Designing a minibinder against RuvC

The target was the crossover junction endodeoxyribonuclease RuvC from a candidate division WOR-3 bacterium. RuvC enzymes cut Holliday junctions during DNA recombination.

Target sequence: MRILGLDPGIARTGYAFIENGKCLSFGIIKTDKNKSLNERIFFIVKKIEKLINNKKPQFCVIETFFFKLTTAKSIIFSLHLRGAIFYLLTKKKIPVVEVTPTKVKLAICGNGRAAKRQIKYMIKKIFNLEDRLNEDSADALAVAYTGYKEIQTEHYLKK

Starting binder, 84 residues: GEEQNMMLGFLQREAIYNEVITYYKLRRQGYSPEEAAAEAARRFARLFRLIERLRRLLEEGAPDEEVDAAIDEALAELGRLQSQ

The site was mostly helical. It included the target's L106 to C109, a stretch bearing Q118, Y121, M122, K125 and I126, and another running from Y145 to L157, along with K22 on a strand. The binder laid its first helix across this surface and made further contacts through its third.

All structures and binding outcomes here were computed by a model, and none was measured. Each mutant was compared with the parent, meaning the best design up to that point.

1. The first edit was K to S at position 25, in binder helix 1, where the lysine rested against the target's Y156. Binding-wise, the mutant was predicted to be impaired. Serine still touched Y156, but it probably made a poor substitute for a long, positively charged side chain beside an aromatic ring. The starting design remained the parent.

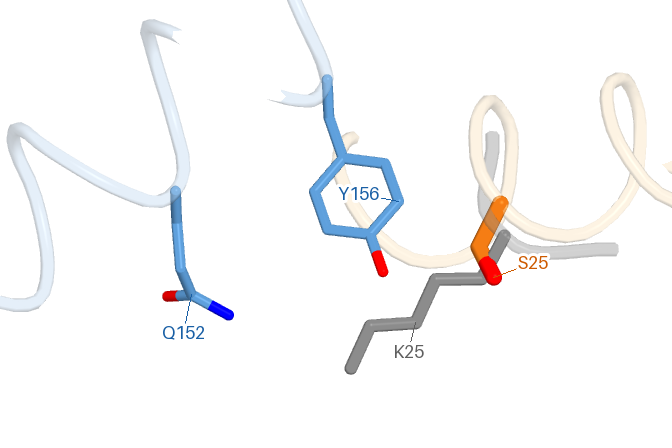
K to S at position 25 near the target's Q152 and Y156, with the old side chain gray, the new one orange and target residues blue. Throughout, dashed lines are the polar contacts of just the one model drawn; a bond that most other predictions lack is treated as absent in the text.

2. This mutant combined Y to H at position 17 with E to R at position 52. Y17, in helix 1, lay against the target's K149 and hydrogen-bonded to T153 and to the backbone of both residues, while E52, in helix 2, had no lasting target contact. In the presence of these edits, predicted binding appeared enhanced. H17 stayed against K149 and hydrogen-bonded to Q152 instead, and R52 remained out of contact. Elsewhere, binder R13 gained a hydrogen bond to the backbone of target A107 and binder V20 met target L157, though binder R28 lost its packing with H155. The smaller ring may have let helix 1 settle differently, but neither edit was tested alone. Both were carried forward in the new parent.

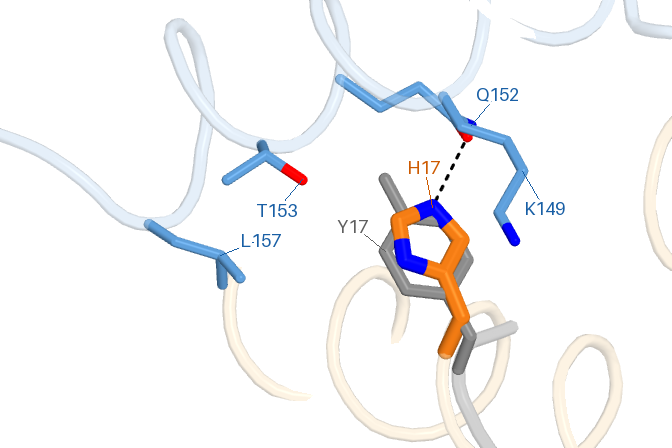
Y to H at position 17, with the target's K149, Q152, T153 and L157.

3. G to S at position 1 altered the loop at the binder's N-terminus, where glycine had no regular contact with the target. The edit left the modelled complex about as stable as before. Serine made no such contact either, and a new salt bridge from binder E3 to target R117 brought no evident benefit. The edit was not kept.

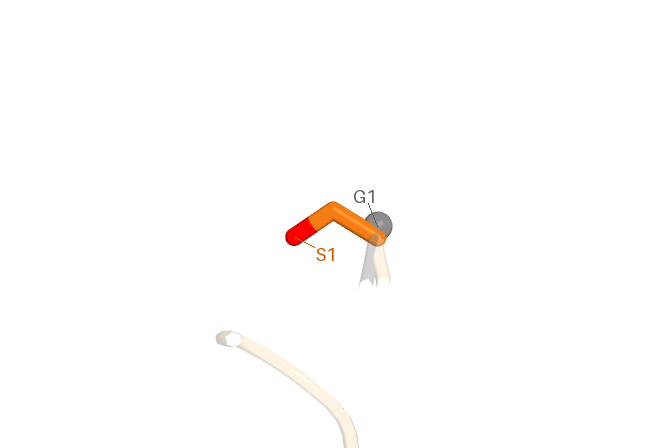
G to S at position 1, with no target residue near enough to be drawn.

4. Two edits were made in helix 1, R to A at position 13 and V to I at position 20. R13 hydrogen-bonded to the backbone of target A107, and V20 touched target L157. The predicted complex was likely no different from the parent's. Alanine gave up the hydrogen bond, while isoleucine kept the L157 contact. Either that bond mattered little or the larger isoleucine offset its loss. The parent was retained.

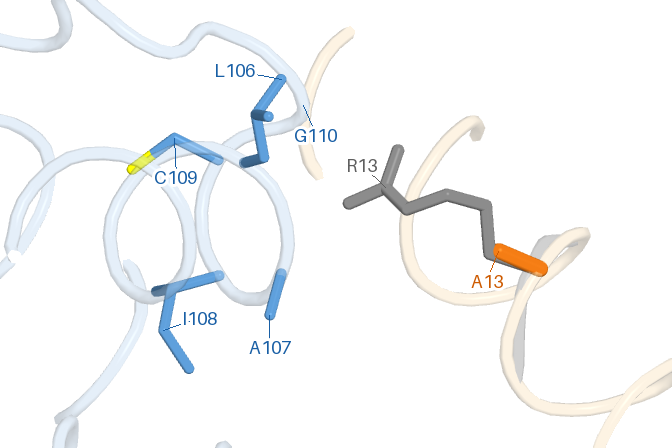
R to A at position 13, beside the target's L106 through G110.

5. The next edit was F to V at position 10, in helix 1, where the ring nestled among the target's M122, I126 and Y145. Computed binding was severely impaired, and the edit was discarded. The mutant could not be placed reliably on the target, so its contacts were unknown. Valine was probably too short to fill this hydrophobic patch, and its β-branched side chain also suits a helix less well.

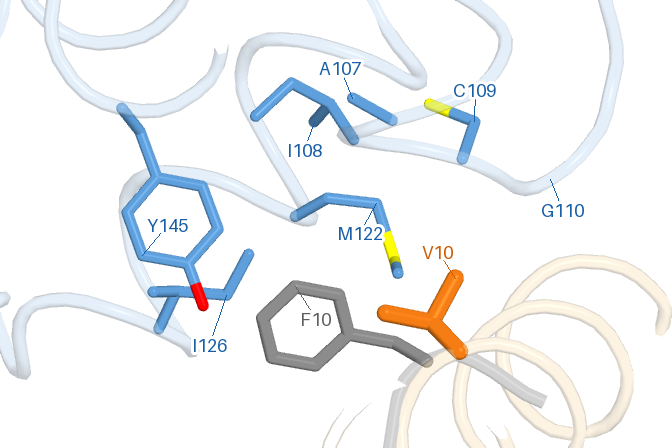
F to V at position 10, with the target's A107 through G110, M122, I126 and Y145.

6. K to E at position 25 reversed the charge of the side chain lying against target Y156. With this edit, predicted binding appeared diminished. Glutamate kept the contact and even added a hydrogen bond to Y156, a reminder that an extra bond need not help. Together with the serine result, this suggested a preference for lysine's long hydrocarbon stem, its positive charge, or both. Lysine stayed.

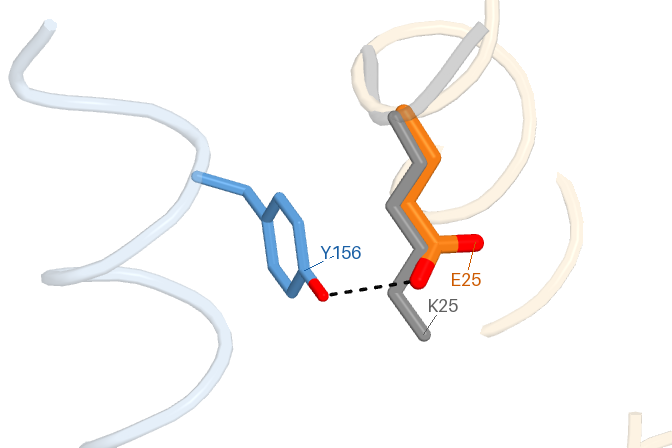
K to E at position 25, next to the target's Y156.

7. This mutant paired M to E at position 7 with E to M at position 14, both in helix 1. M7 lay against the target's M122 and K125. E14 touched Y145 and K149, forming a hydrogen bond with the first and a salt bridge with the second. The edits greatly destabilized the modelled complex and were dropped. No trustworthy binding arrangement emerged. One edit brought a charge to a largely nonpolar contact and the other removed a well-partnered charge, so either or both could have been responsible.

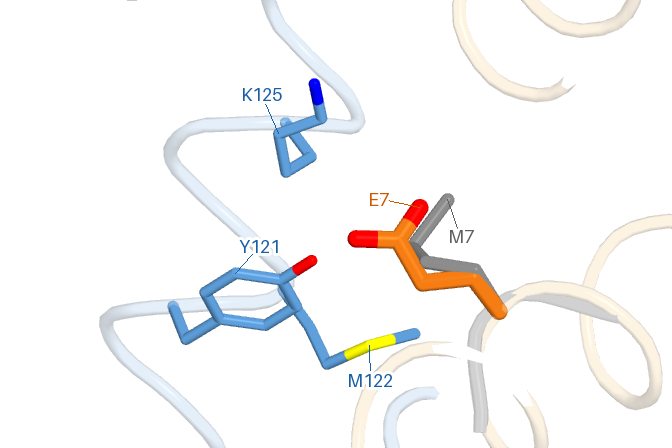
M to E at position 7, overlaid on the parent's pose, with the target's Y121, M122 and K125.

8. Here the edits were E to D at position 14 and H to F at position 17. E14 engaged target Y145 and K149, while H17 touched K149 and hydrogen-bonded to Q152. The predicted complex was likely looser than the parent's. D14 kept the hydrogen bond and salt bridge but no longer packed with K149, and F17 touched K149 and Q152 without a hydrogen bond. Binder R13 and V20 also lost their contacts with A107 and L157. The shorter acid or the nonpolar ring may have shifted the helix, but their effects could not be separated. Neither was kept.

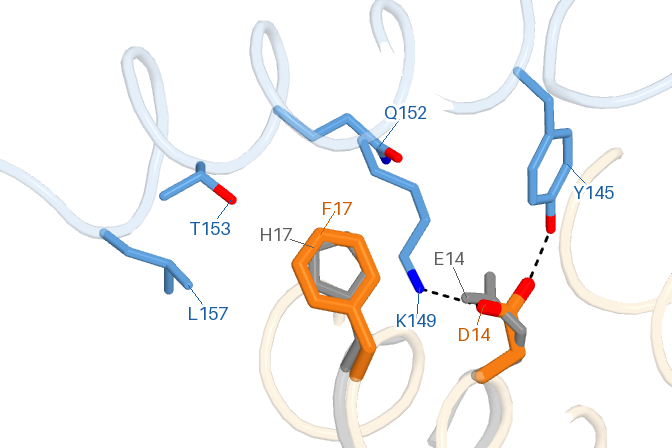
E to D at position 14 and H to F at position 17, with the target's Y145, K149, Q152, T153 and L157.

9. E to D at position 3 shortened a side chain early in helix 1 that leaned on target Y121. Binding-wise, the mutant was predicted to be essentially unchanged. Aspartate still reached Y121 and added a salt bridge to target R117. As in mutant 3, that pairing seemed worth little, perhaps because water competes for charges at the edge of an interface. The parent stood.

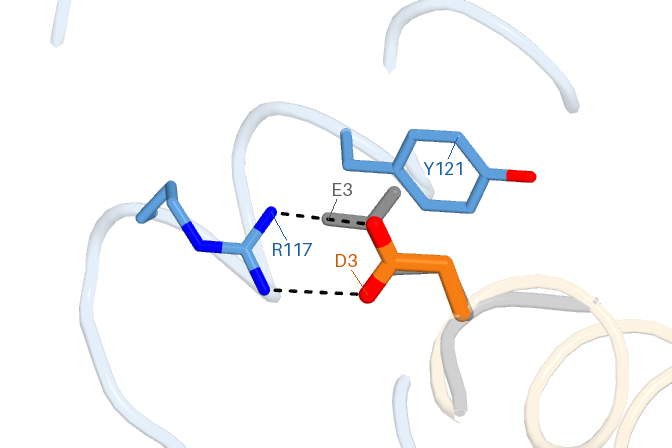
E to D at position 3, with the target's R117 and Y121.

10. The edit was R to K at position 28, late in helix 1. The arginine touched target Y156 and hydrogen-bonded to both the backbone and side chain of H155. With lysine there, modelled binding appeared unaffected. It preserved the backbone bond and the Y156 contact, suggesting that the lost bond to the histidine side chain was dispensable. The edit was not carried forward.

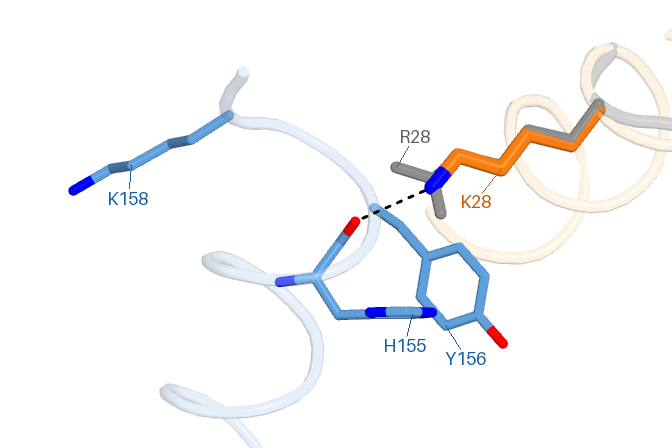
R to K at position 28, with the target's H155, Y156 and K158.

11. G to S at position 79 changed a helix 3 residue that only grazed target K22. The edit left the predicted stability of the complex much the same. Serine brushed K22 just as lightly, so there was apparently room for a small side chain but little for it to do. Glycine was retained.

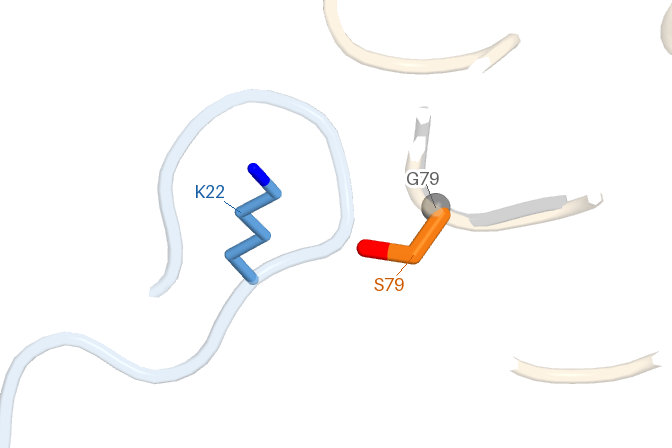
G to S at position 79, near the target's K22.

12. Q to T at position 82, near the end of helix 3, replaced a residue that hydrogen-bonded to target Y145. The computed complex was likely looser than the parent's. Threonine lost that bond and made only a glancing contact with target N20. It was probably too short to reach the tyrosine, and the edit was set aside.

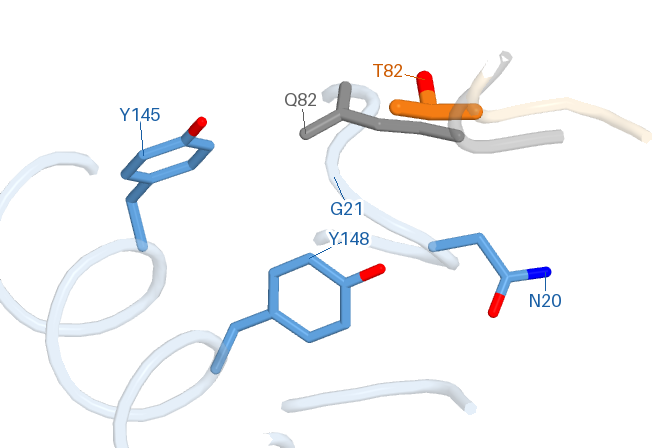
Q to T at position 82, with the target's N20, G21, Y145 and Y148.

13. The edit was Q to Y at position 12, a helix 1 residue with no persistent target contact. Binding-wise, the mutant was predicted to be improved, and it became the parent. Tyrosine had no persistent contact either, so the interface did not explain the gain. An effect on the binder's own fold was possible but unproven.

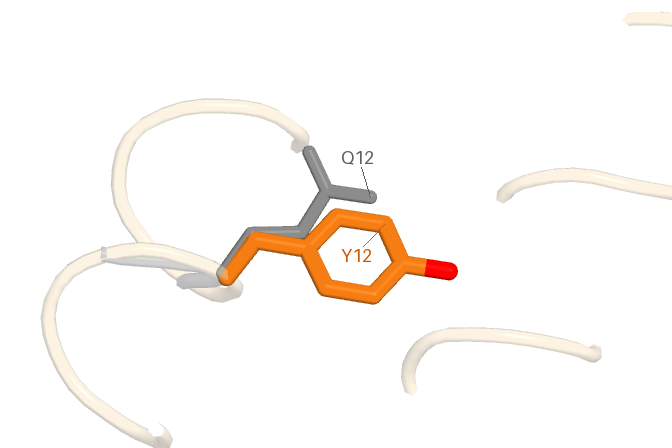
Q to Y at position 12, with no target residue within drawing range.

14. This mutant carried M to W at position 6 and L to M at position 75. M6, in helix 1, touched the target's C109 and Q118, and L75, in helix 3, touched K125 and I126. In the presence of these edits, predicted binding appeared diminished. W6 left C109 and lay against Q118, Y121 and M122, while M75 kept only I126. Binder E2 lost its hydrogen bond to Q118, M7 gained contact with Y121, and R13 moved its backbone bond from A107 to I108 and touched G110. The bulky ring may have displaced helix 1, though the edit at 75 could also have contributed. Both were rejected.

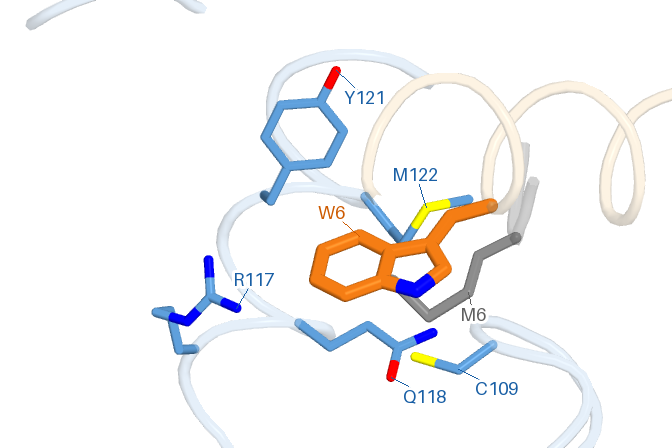
M to W at position 6, with the target's C109, R117, Q118, Y121 and M122.

15. K to H at position 25 was combined with L to M at position 75. K25 rested against target Y156, and L75 against K125 and I126. The edits strongly destabilized the modelled complex and were not kept. H25 scarcely reached Y156, and M75 again lost K125. Binder R28 lost its bond to the H155 side chain, while M7 gained contact with Y121. Histidine, shorter and mostly neutral, fitted the apparent preference for lysine at 25, but the loss could not be assigned to one edit.

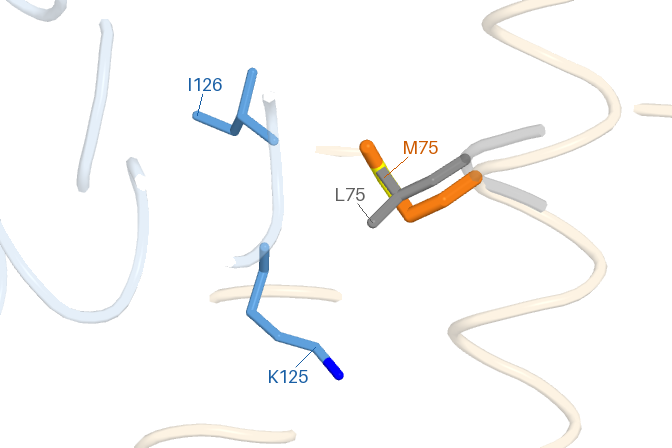
L to M at position 75, with the target's K125 and I126.

The best design was mutant 13, which carried Y to H at position 17, E to R at position 52 and Q to Y at position 12. It was predicted to bind far better than the starting design, with a confidently modelled interface.

Final binder: GEEQNMMLGFLYREAIHNEVITYYKLRRQGYSPEEAAAEAARRFARLFRLIRRLRRLLEEGAPDEEVDAAIDEALAELGRLQSQ

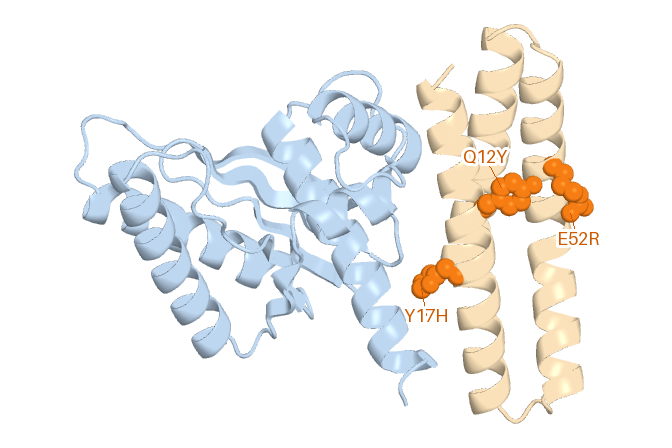
The final complex, with the target pale blue, the binder pale orange and the side chains that differ from the start as orange spheres.

Overall, the predictions favored a binder with a large hydrophobic ring at position 10, set against the target's M122, I126 and Y145. They also favored lysine at 25 beside Y156, and glutamine at 82, long enough to hydrogen-bond to Y145. Evidence from paired edits was less direct, but it supported methionines at 6 and 7 near C109 and M122, glutamate at 14 for Y145 and K149, histidine at 17 for Q152, and leucine at 75 for K125 and I126. Binder I21 and Y24 contacted target L157 but were never varied. Y12 and R52 belonged to the favored design without any steady target contact.

Conservative edits at binder positions 1, 3, 28 and 79 made little predicted difference, and neither did a salt bridge to target R117. The changes to avoid, according to the predictions, were shrinking the side chain at 10 or 82, replacing the lysine at 25 with serine or glutamate, and exchanging the nonpolar and acidic roles of 7 and 14. Tryptophan at 6, aspartate at 14, phenylalanine at 17, histidine at 25 and methionine at 75 appeared only in disfavored pairs and warranted caution.